Nanobody design against a bacterial polymerase nucleotidyl transferase domain

This site posed a problem of mixed chemistry. A cluster of aspartates lay beside a patch of phenylalanines and isoleucines, with lysines around the edges. A binder covering such a surface has to displace water from oily and charged groups alike, which pays off for the first but is costly for the second unless the charges find new partners. The target was a bacterial polymerase nucleotidyl transferase domain-containing protein, or possibly one domain of it, and the binder was a nanobody. All structures and changes in binding described here were computed, not measured.

Target sequence: MTGQIDMTPQERAIVLRILNEIVPDREVRAFGSRVTGKAKPFSDLDLAIMGDAPLSLGTRARLEEAFSESQLPWKVDVIDWLKIDTDFQNIIRKNWIILEL

Starting nanobody: QVQLVESGGGSVQAGGSLRLSCAASGYTSSFRIFGWFRQAPGKEREGVAALIVGLGEAYYADSVKGRFTVSLDNAKNTVYLQMNSLKPEDTALYYCAAADSYPSSLSASSEYDYWGQGTQVTVSA

The two are predicted to dock like this:
Amino acid sequence: MTGQIDMTPQERAIVLRILNEIVPDREVRAFGSRVTGKAKPFSDLDLAIMGDAPLSLGTRARLEEAFSESQLPWKVDVIDWLKIDTDFQNIIRKNWIILEL
Amino acid sequence: QVQLVESGGGSVQAGGSLRLSCAASGYTSSFRIFGWFRQAPGKEREGVAALIVGLGEAYYADSVKGRFTVSLDNAKNTVYLQMNSLKPEDTALYYCAAADSYPSSLSASSEYDYWGQGTQVTVSA
Repeated sequence: MTGQIDMTPQERAIVLRILNEIVPDREVRAFGSRVTGKAKPFSDLDLAIMGDAPLSLGTRARLEEAFSESQLPWKVDVIDWLKIDTDFQNIIRKNWIILEL
Repeated sequence: QVQLVESGGGSVQAGGSLRLSCAASGYTSSFRIFGWFRQAPGKEREGVAALIVGLGEAYYADSVKGRFTVSLDNAKNTVYLQMNSLKPEDTALYYCAAADSYPSSLSASSEYDYWGQGTQVTVSA
């Protein structure tokens, strides 16, 4: 466990496998209730995909499909950091954790 | 079917306070964000405040920062907008909105999926 993200080691392994397969060259940050300690059992995991260029439509679709078809007990909500505005970025960076791949 | 119902609008003198409520019903478990918008006569609808579900963090437009506070009562599926130190410029039709996914802009009305019918706030000098 990354110590501050509310997920089991088995859940973490699934998330990391998908990220390493599809976006191995991207830094990923977790945010939301599973980082702030406010998660319910089925709360989403919120991920921001970092980088110096937006995700291609194809890459984003592959991520969404892989998480949707996974055995995770909750949804994974993926955002493209470069496609959100500064106000949203400022909120997210207050409480995020680098998800080590 | 998602429904958002605003209440709490009314008339108040400048410097006064009002609290708007937005009760959400239907399939609300997927909501990522609640937003408050307003539209004054002859102006475009503008984002006023937003609450990001799960983070407990809020966005406020510069014109209302420090005066307005958004909050959520998860047990009642109700989001609130506390409006203090009201000014005549705050006069508008106020809308509650929500989205199932994170928008690229918290203030961009086109990226919200669900809307209430609005409640009028009138602030007299």

Residues are numbered sequentially along each chain, not by an antibody scheme. In the starting model, the binder's Arg32 in CDR1 formed salt bridges with the target's Asp44 and Asp77. CDR2 lay across the hydrophobic patch, with Ile52 against target Phe88 and Ile91, Leu55 against target Phe31 and Gly32, and Glu57 paired with target Lys94. In CDR3, Tyr102 touched both the acidic and the aromatic residues, while Ser104 and Ser105 hydrogen-bonded to target Asp85. Each step altered the binder and was compared with the incumbent, the best design up to that point.

The first step set I52L against the starting design, and its predicted binding was superior. Leucine in this CDR2 position met the same helical target residues as isoleucine, Phe88 and Ile91. Elsewhere, binder Tyr102 lost its hydrogen bond to target Asp46 and its contact with Asp77, and binder Ser105 sat less closely against target Asp85. Moving the side-chain branch outward may have improved the fit, but the contacts did not explain the gain. This variant became the incumbent.

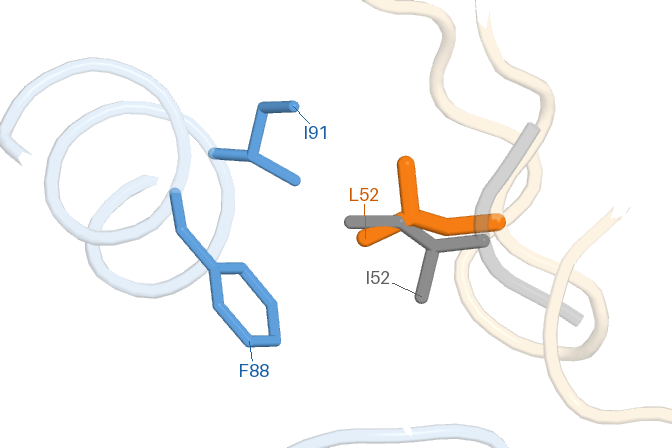
The I52L change beside target Phe88 and Ile91, with the old side chain gray, the new one orange and target residues blue, as in all the close-ups. Only one of the repeated predictions is pictured each time, with dashes for its possible hydrogen bonds; only those that persist from model to model count as bonds in the text.

The computed outcome for L52P, relative to that incumbent, was a loss. Proline still touched target Phe88 but no longer reached Ile91. Binder Tyr59 gained contact with both, while Leu55 left target Gly32, Leu106 left Phe88, and Ser105 lost its hydrogen bond to Asp85. The short, rigid ring probably filled this spot less well than either leucine or isoleucine. Leu52 stayed.

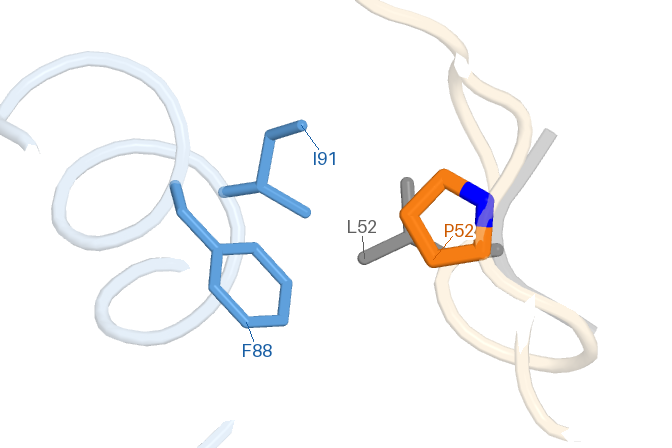
The L52P change with target Phe88 and Ile91.

With G54D, the binder was predicted to bind the target less readily. Gly54 in CDR2 had made a backbone hydrogen bond to target Thr36. Aspartate instead hydrogen-bonded to target Ser33, including its backbone, but brought a negative charge close to Asp46. The binder's Ser105 hydrogen bond and its Leu106 contact with target Phe88 also disappeared. Repulsion at the edge of the acidic cluster plausibly outweighed the new bonds, and glycine was retained.

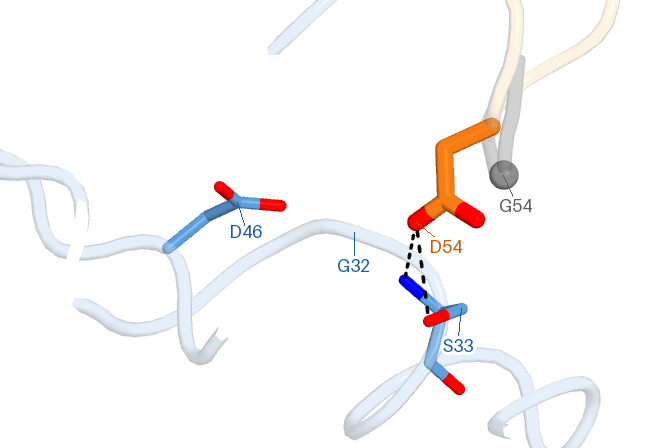
The G54D change with target Gly32, Ser33 and Asp46.

The next step combined F31L and R32K in CDR1 with S101P in CDR3, and the modelled affinity rose. Binder positions 31 and 101 had no persistent target contact before or after. Lys32 kept the salt bridges that arginine had by then been making with target Asp44, Asp46 and Asp77, though it nestled less against Asp44. Binder Gly54 gained a backbone-to-backbone hydrogen bond with target Ser33. Either cation evidently suited the aspartates, but the gain could not be assigned to any one change. All three were carried forward.

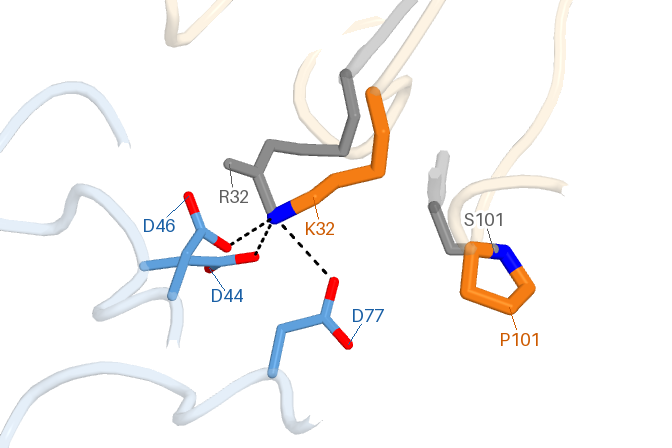
The R32K and S101P changes with target Asp44, Asp46 and Asp77.

When E57Y was set against the new incumbent, its predicted binding was far inferior. Glu57 in CDR2 had rested against target Ile91 and formed a salt bridge with Lys94 on the same helix. Tyrosine touched both residues but had no charge to offer the lysine. With no other contacts altered, the missing ion pair was the likeliest cause, and Glu57 stayed.

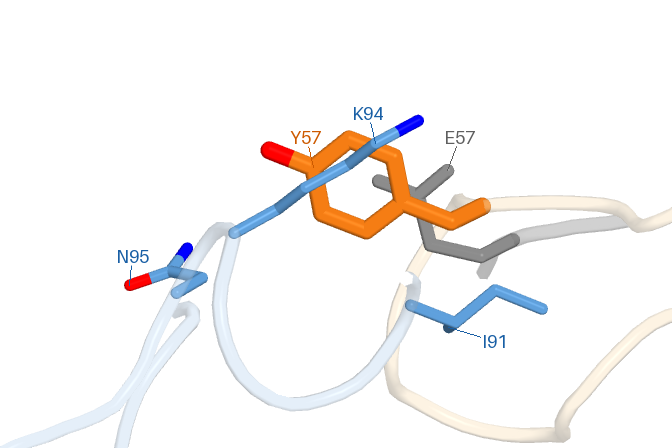
The E57Y change with target Ile91, Lys94 and Asn95.

For A58W, one position along, the computed result was a loss. Alanine had only grazed target Ile91, and the much larger tryptophan did no more. Its bulk added no useful interface, although the contacts did not show why it was harmful. The change was dropped.

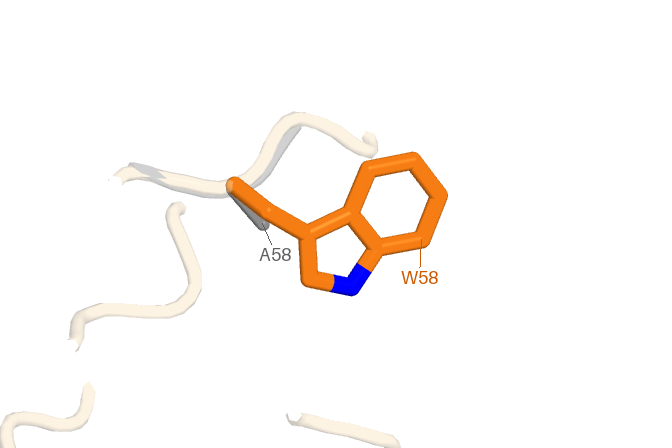
The A58W change, with no target residue near enough to draw.

Carrying V53P, the binder was expected to bind more readily. Val53 in CDR2 had made no lasting target contact, and proline merely brushed target Lys38. The differences appeared in its neighbours: Gly54 regained its backbone hydrogen bond to target Thr36, Leu55 reached Ile91, and Glu57 settled against Lys94. Proline restricts backbone rotation, so it may have held the loop in a shape that presented these residues well. The variant became the incumbent.

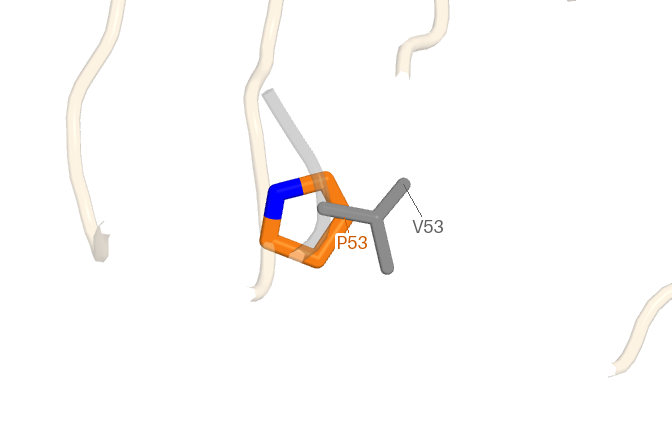
The V53P change, with no target residue within drawing range.

With F34V, the predicted affinity rose. Neither phenylalanine nor valine at this CDR1 position touched the target consistently. The only new interaction was a backbone hydrogen bond between binder Tyr102 and target Asp77. A smaller side chain might have let CDR3 settle differently, but any such effect was indirect and uncertain. Val34 was carried forward.

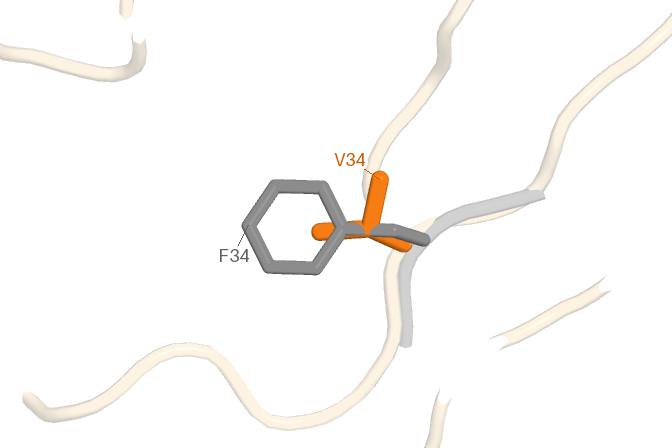
The F34V change, with no target residue close enough to appear.

Compared with this incumbent, P101K was computed to be the inferior binder. Lysine, like proline, made only glancing contact with target Asp77 and formed no salt bridge. Binder Asp100 moved away from the like charges of target Asp44 and Asp77, which should have helped, while Tyr102 lost its backbone hydrogen bond. Giving up proline may have loosened CDR3, and a positive charge near the aspartates was not enough to compensate. Pro101 stayed.

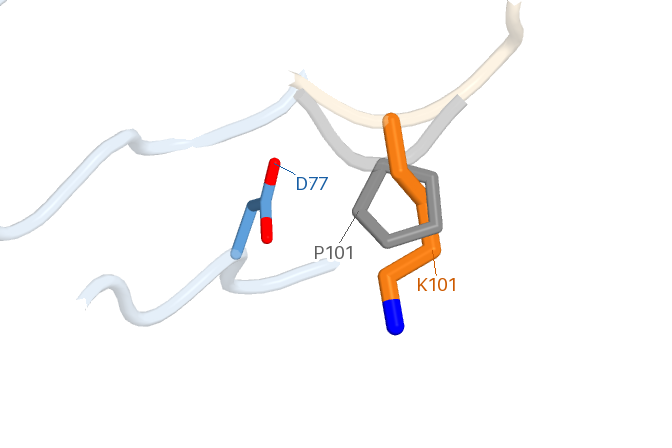
The P101K change with target Asp77.

The modelled outcome for L55I was a wash. Binder Leu55 had lain against target Phe31, Gly32, Ile91 and Ile92, whereas isoleucine held on to just Phe31 and Ile91. A similar aliphatic side chain covering those residues appeared to be sufficient. The incumbent kept its leucine.

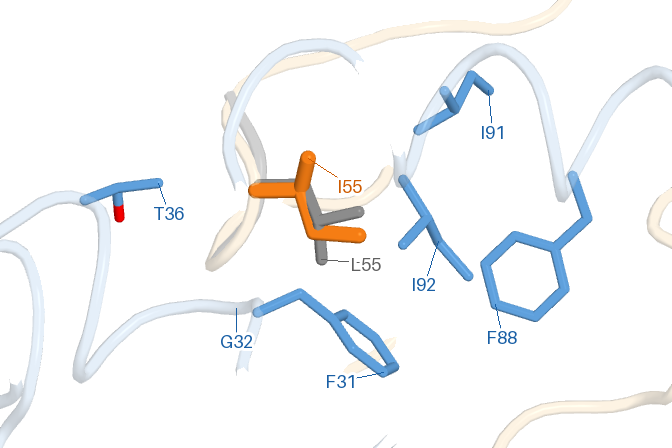
The L55I change with target Phe31, Gly32, Thr36, Phe88, Ile91 and Ile92.

After S104V in CDR3, the binder was predicted to bind about as before. The backbone-to-backbone hydrogen bond with target Asp85 survived, as might be expected of a bond that needs no particular side chain. Valine added contact with target Ile84, and binder Tyr102 lost its backbone bond to Asp77. These effects may have cancelled, or both may have been minor. Ser104 stayed.

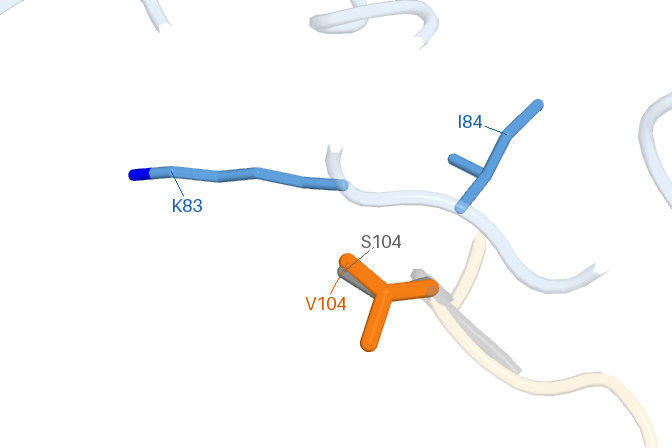
The S104V change with target Lys83 and Ile84.

With S30T, L55R and P101L together, the computed affinity fell sharply. Binder Ser30 in CDR1 had skimmed target Lys40 and Ser43, while threonine made no regular contact, and Leu101 grazed Lys75 instead of Asp77. Arg55 abandoned all of leucine's hydrophobic partners for target Thr36 and Asn95, and binder Glu57 slipped off Ile91. Tyr102 gained a hydrogen bond to target Asp46 and contact with Ile79. Uncovering the hydrophobic patch was a plausible cause, though the loss of Pro101 could also have contributed. None of the changes was kept.

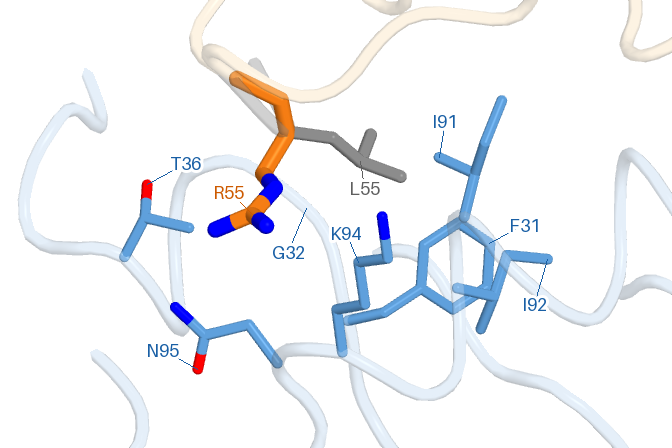
The L55R change with target Phe31, Gly32, Thr36, Ile91, Ile92, Lys94 and Asn95.

Set against the incumbent, S105G was essentially indistinguishable in predicted binding. Serine in this CDR3 position had touched and hydrogen-bonded to target Asp85, and glycine hardly reached it. The bond seemed to be worth little, perhaps because water could serve the aspartate equally well. The incumbent was unchanged.

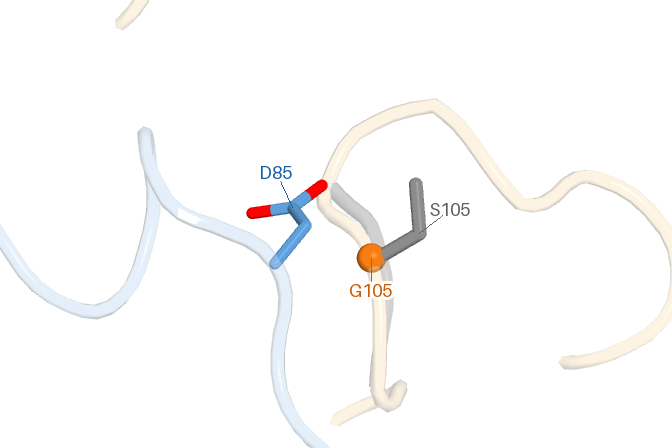
The S105G change with target Asp85.

For Y102L, the computed outcome was a large loss. Binder Tyr102 had lain against target Phe31, Asp46 and Phe88, with a backbone hydrogen bond to Asp77. Leucine retained only the Phe88 contact. Hydrophobicity alone was apparently insufficient here, and the broad, flat ring probably mattered for spanning the aromatic and acidic parts of the site. Tyrosine stayed.

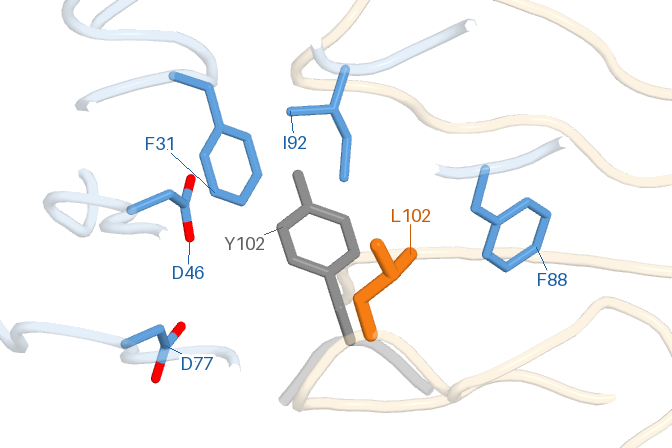
The Y102L change with target Phe31, Asp46, Asp77, Phe88 and Ile92.

Bearing Y102D, the binder was expected to bind far less readily. No reliable bound arrangement emerged, so new contacts could not be described. The change removed the ring and would have placed a carboxylate near target Asp46 and Asp77, probably adding repulsion to the lost packing. It was discarded.

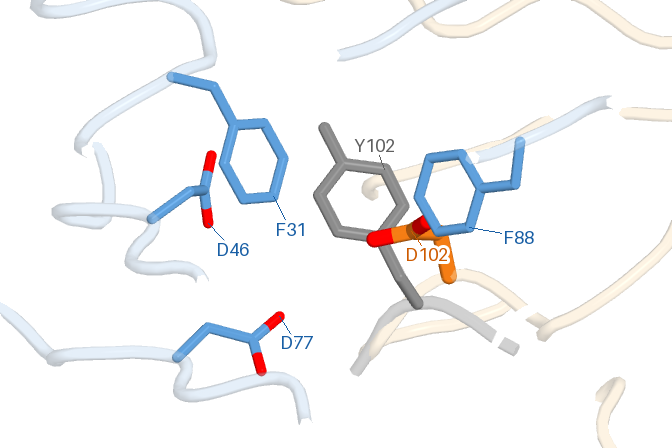
The Y102D variant laid onto the earlier design's pose, with target Phe31, Asp46, Asp77 and Phe88.

With S30K, E57K and A58L, the modelled affinity fell steeply. Binder Lys30 gained a salt bridge with target Asp44, Tyr59 gained a hydrogen bond to Asp87, and Leu58 remained as marginal to Ile91 as alanine had been. Lys57 still touched target Ile91 and Lys94, but a positive charge had replaced the salt-bridging glutamate. The result was consistent with E57Y, although this step did not isolate position 57. The incumbent stood.

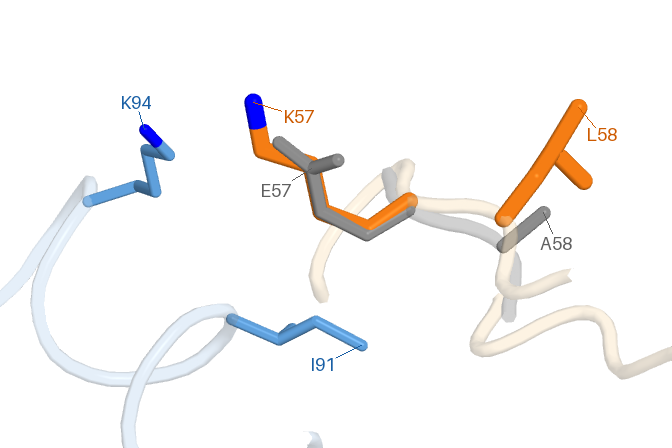
The E57K and A58L changes with target Ile91 and Lys94.

The variant combining K32R, G56R and Y102K was far inferior to the incumbent in predicted binding. Binder Lys102 formed salt bridges with target Asp46 and Asp77 and touched Phe88, but lost Phe31. Arg32 paired only with Asp44 and came near the like charge of target Lys75. Where Gly56 in CDR2 had brushed target Lys38, arginine hydrogen-bonded to the Thr36 backbone and to Asn95, while binder Leu55 lost Phe31 and Ile92. The changes could not be separated, but Lys102 seemed mainly to take over aspartates that were already paired, as hydrophobic contact was given up. None was kept.

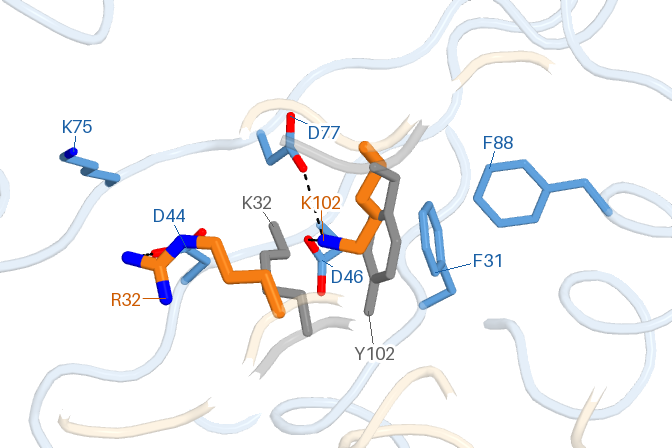
The Y102K and K32R changes with target Phe31, Asp44, Asp46, Lys75, Asp77 and Phe88.

For L55Y, E57W and S104R together, the computed outcome was a loss. Binder Tyr55 left target Phe31 but kept Gly32, Ile91 and Ile92, reached Thr36 and Asn95, and hydrogen-bonded to the backbones of Gly32 and Asn95. Trp57 scarcely met Ile91 and lost Lys94 entirely. Arg104 preserved the backbone bond to target Asp85 and added contact with Lys83. Binder Gly54 lost its bond to Thr36, while Ala58 moved against Ile91 and Tyr102 bonded to Asp46. The drop was milder than for E57Y, so the new contacts may have partly offset the missing salt bridge, but no change was isolated. The set was dropped.

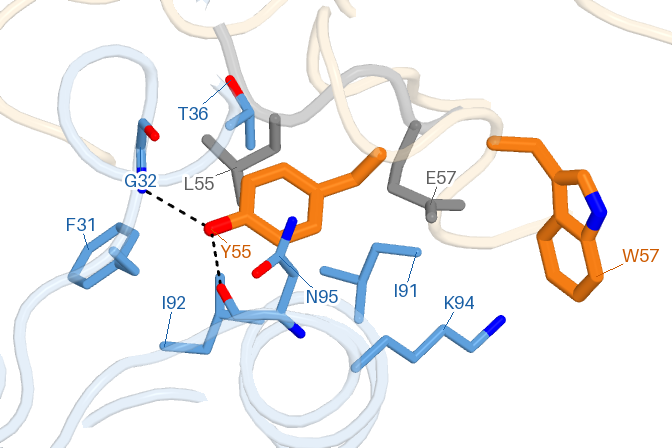
The L55Y and E57W changes with target Phe31, Gly32, Thr36, Ile91, Ile92, Lys94 and Asn95.

The best design overall was the incumbent established by F34V, carrying F31L, R32K, F34V, I52L, V53P and S101P. It was predicted to bind far better than the starting nanobody, with a confidently modelled interface.

Final sequence: QVQLVESGGGSVQAGGSLRLSCAASGYTSSLKIVGWFRQAPGKEREGVAALLPGLGEAYYADSVKGRFTVSLDNAKNTVYLQMNSLKPEDTALYYCAAADPYPSSLSASSEYDYWGQGTQVTVSA

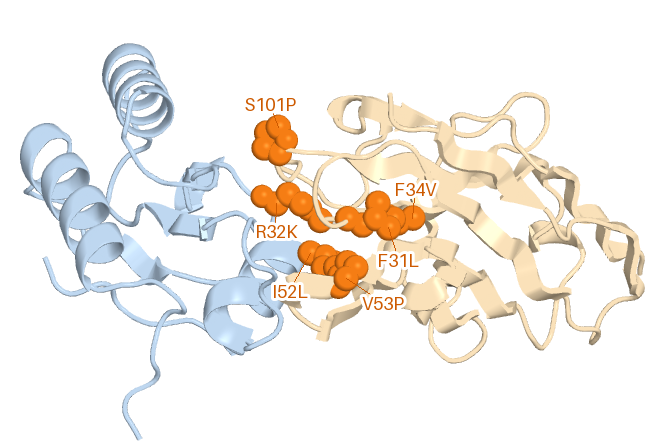
The whole final complex, with the target pale blue, the binder pale orange and side chains that differ from the start shown as orange spheres.

The predictions favored a binder that answered each part of this target in kind. The strongest evidence was for tyrosine at binder position 102, spanning target Phe31, Asp46 and Phe88, and glutamate at 57, paired with target Lys94. A cation at 32 engaged Asp44, Asp46 and Asp77. The hydrophobic patch was best served by leucine at 52 and leucine or isoleucine at 55, with glycine at 54 bonding through its backbone to Ser33 and Thr36. Positions 104 and 105, beside target Asp85, tolerated valine and glycine respectively. Away from direct contact, the models favored Pro53, Val34 and Pro101, possibly for their effect on loop shape. They disfavored giving up the Tyr102 ring or the Glu57 charge, placing an acid near target Asp46, shortening position 52 to proline, adding bulk at 58, and trading hydrophobic cover for extra charged contacts.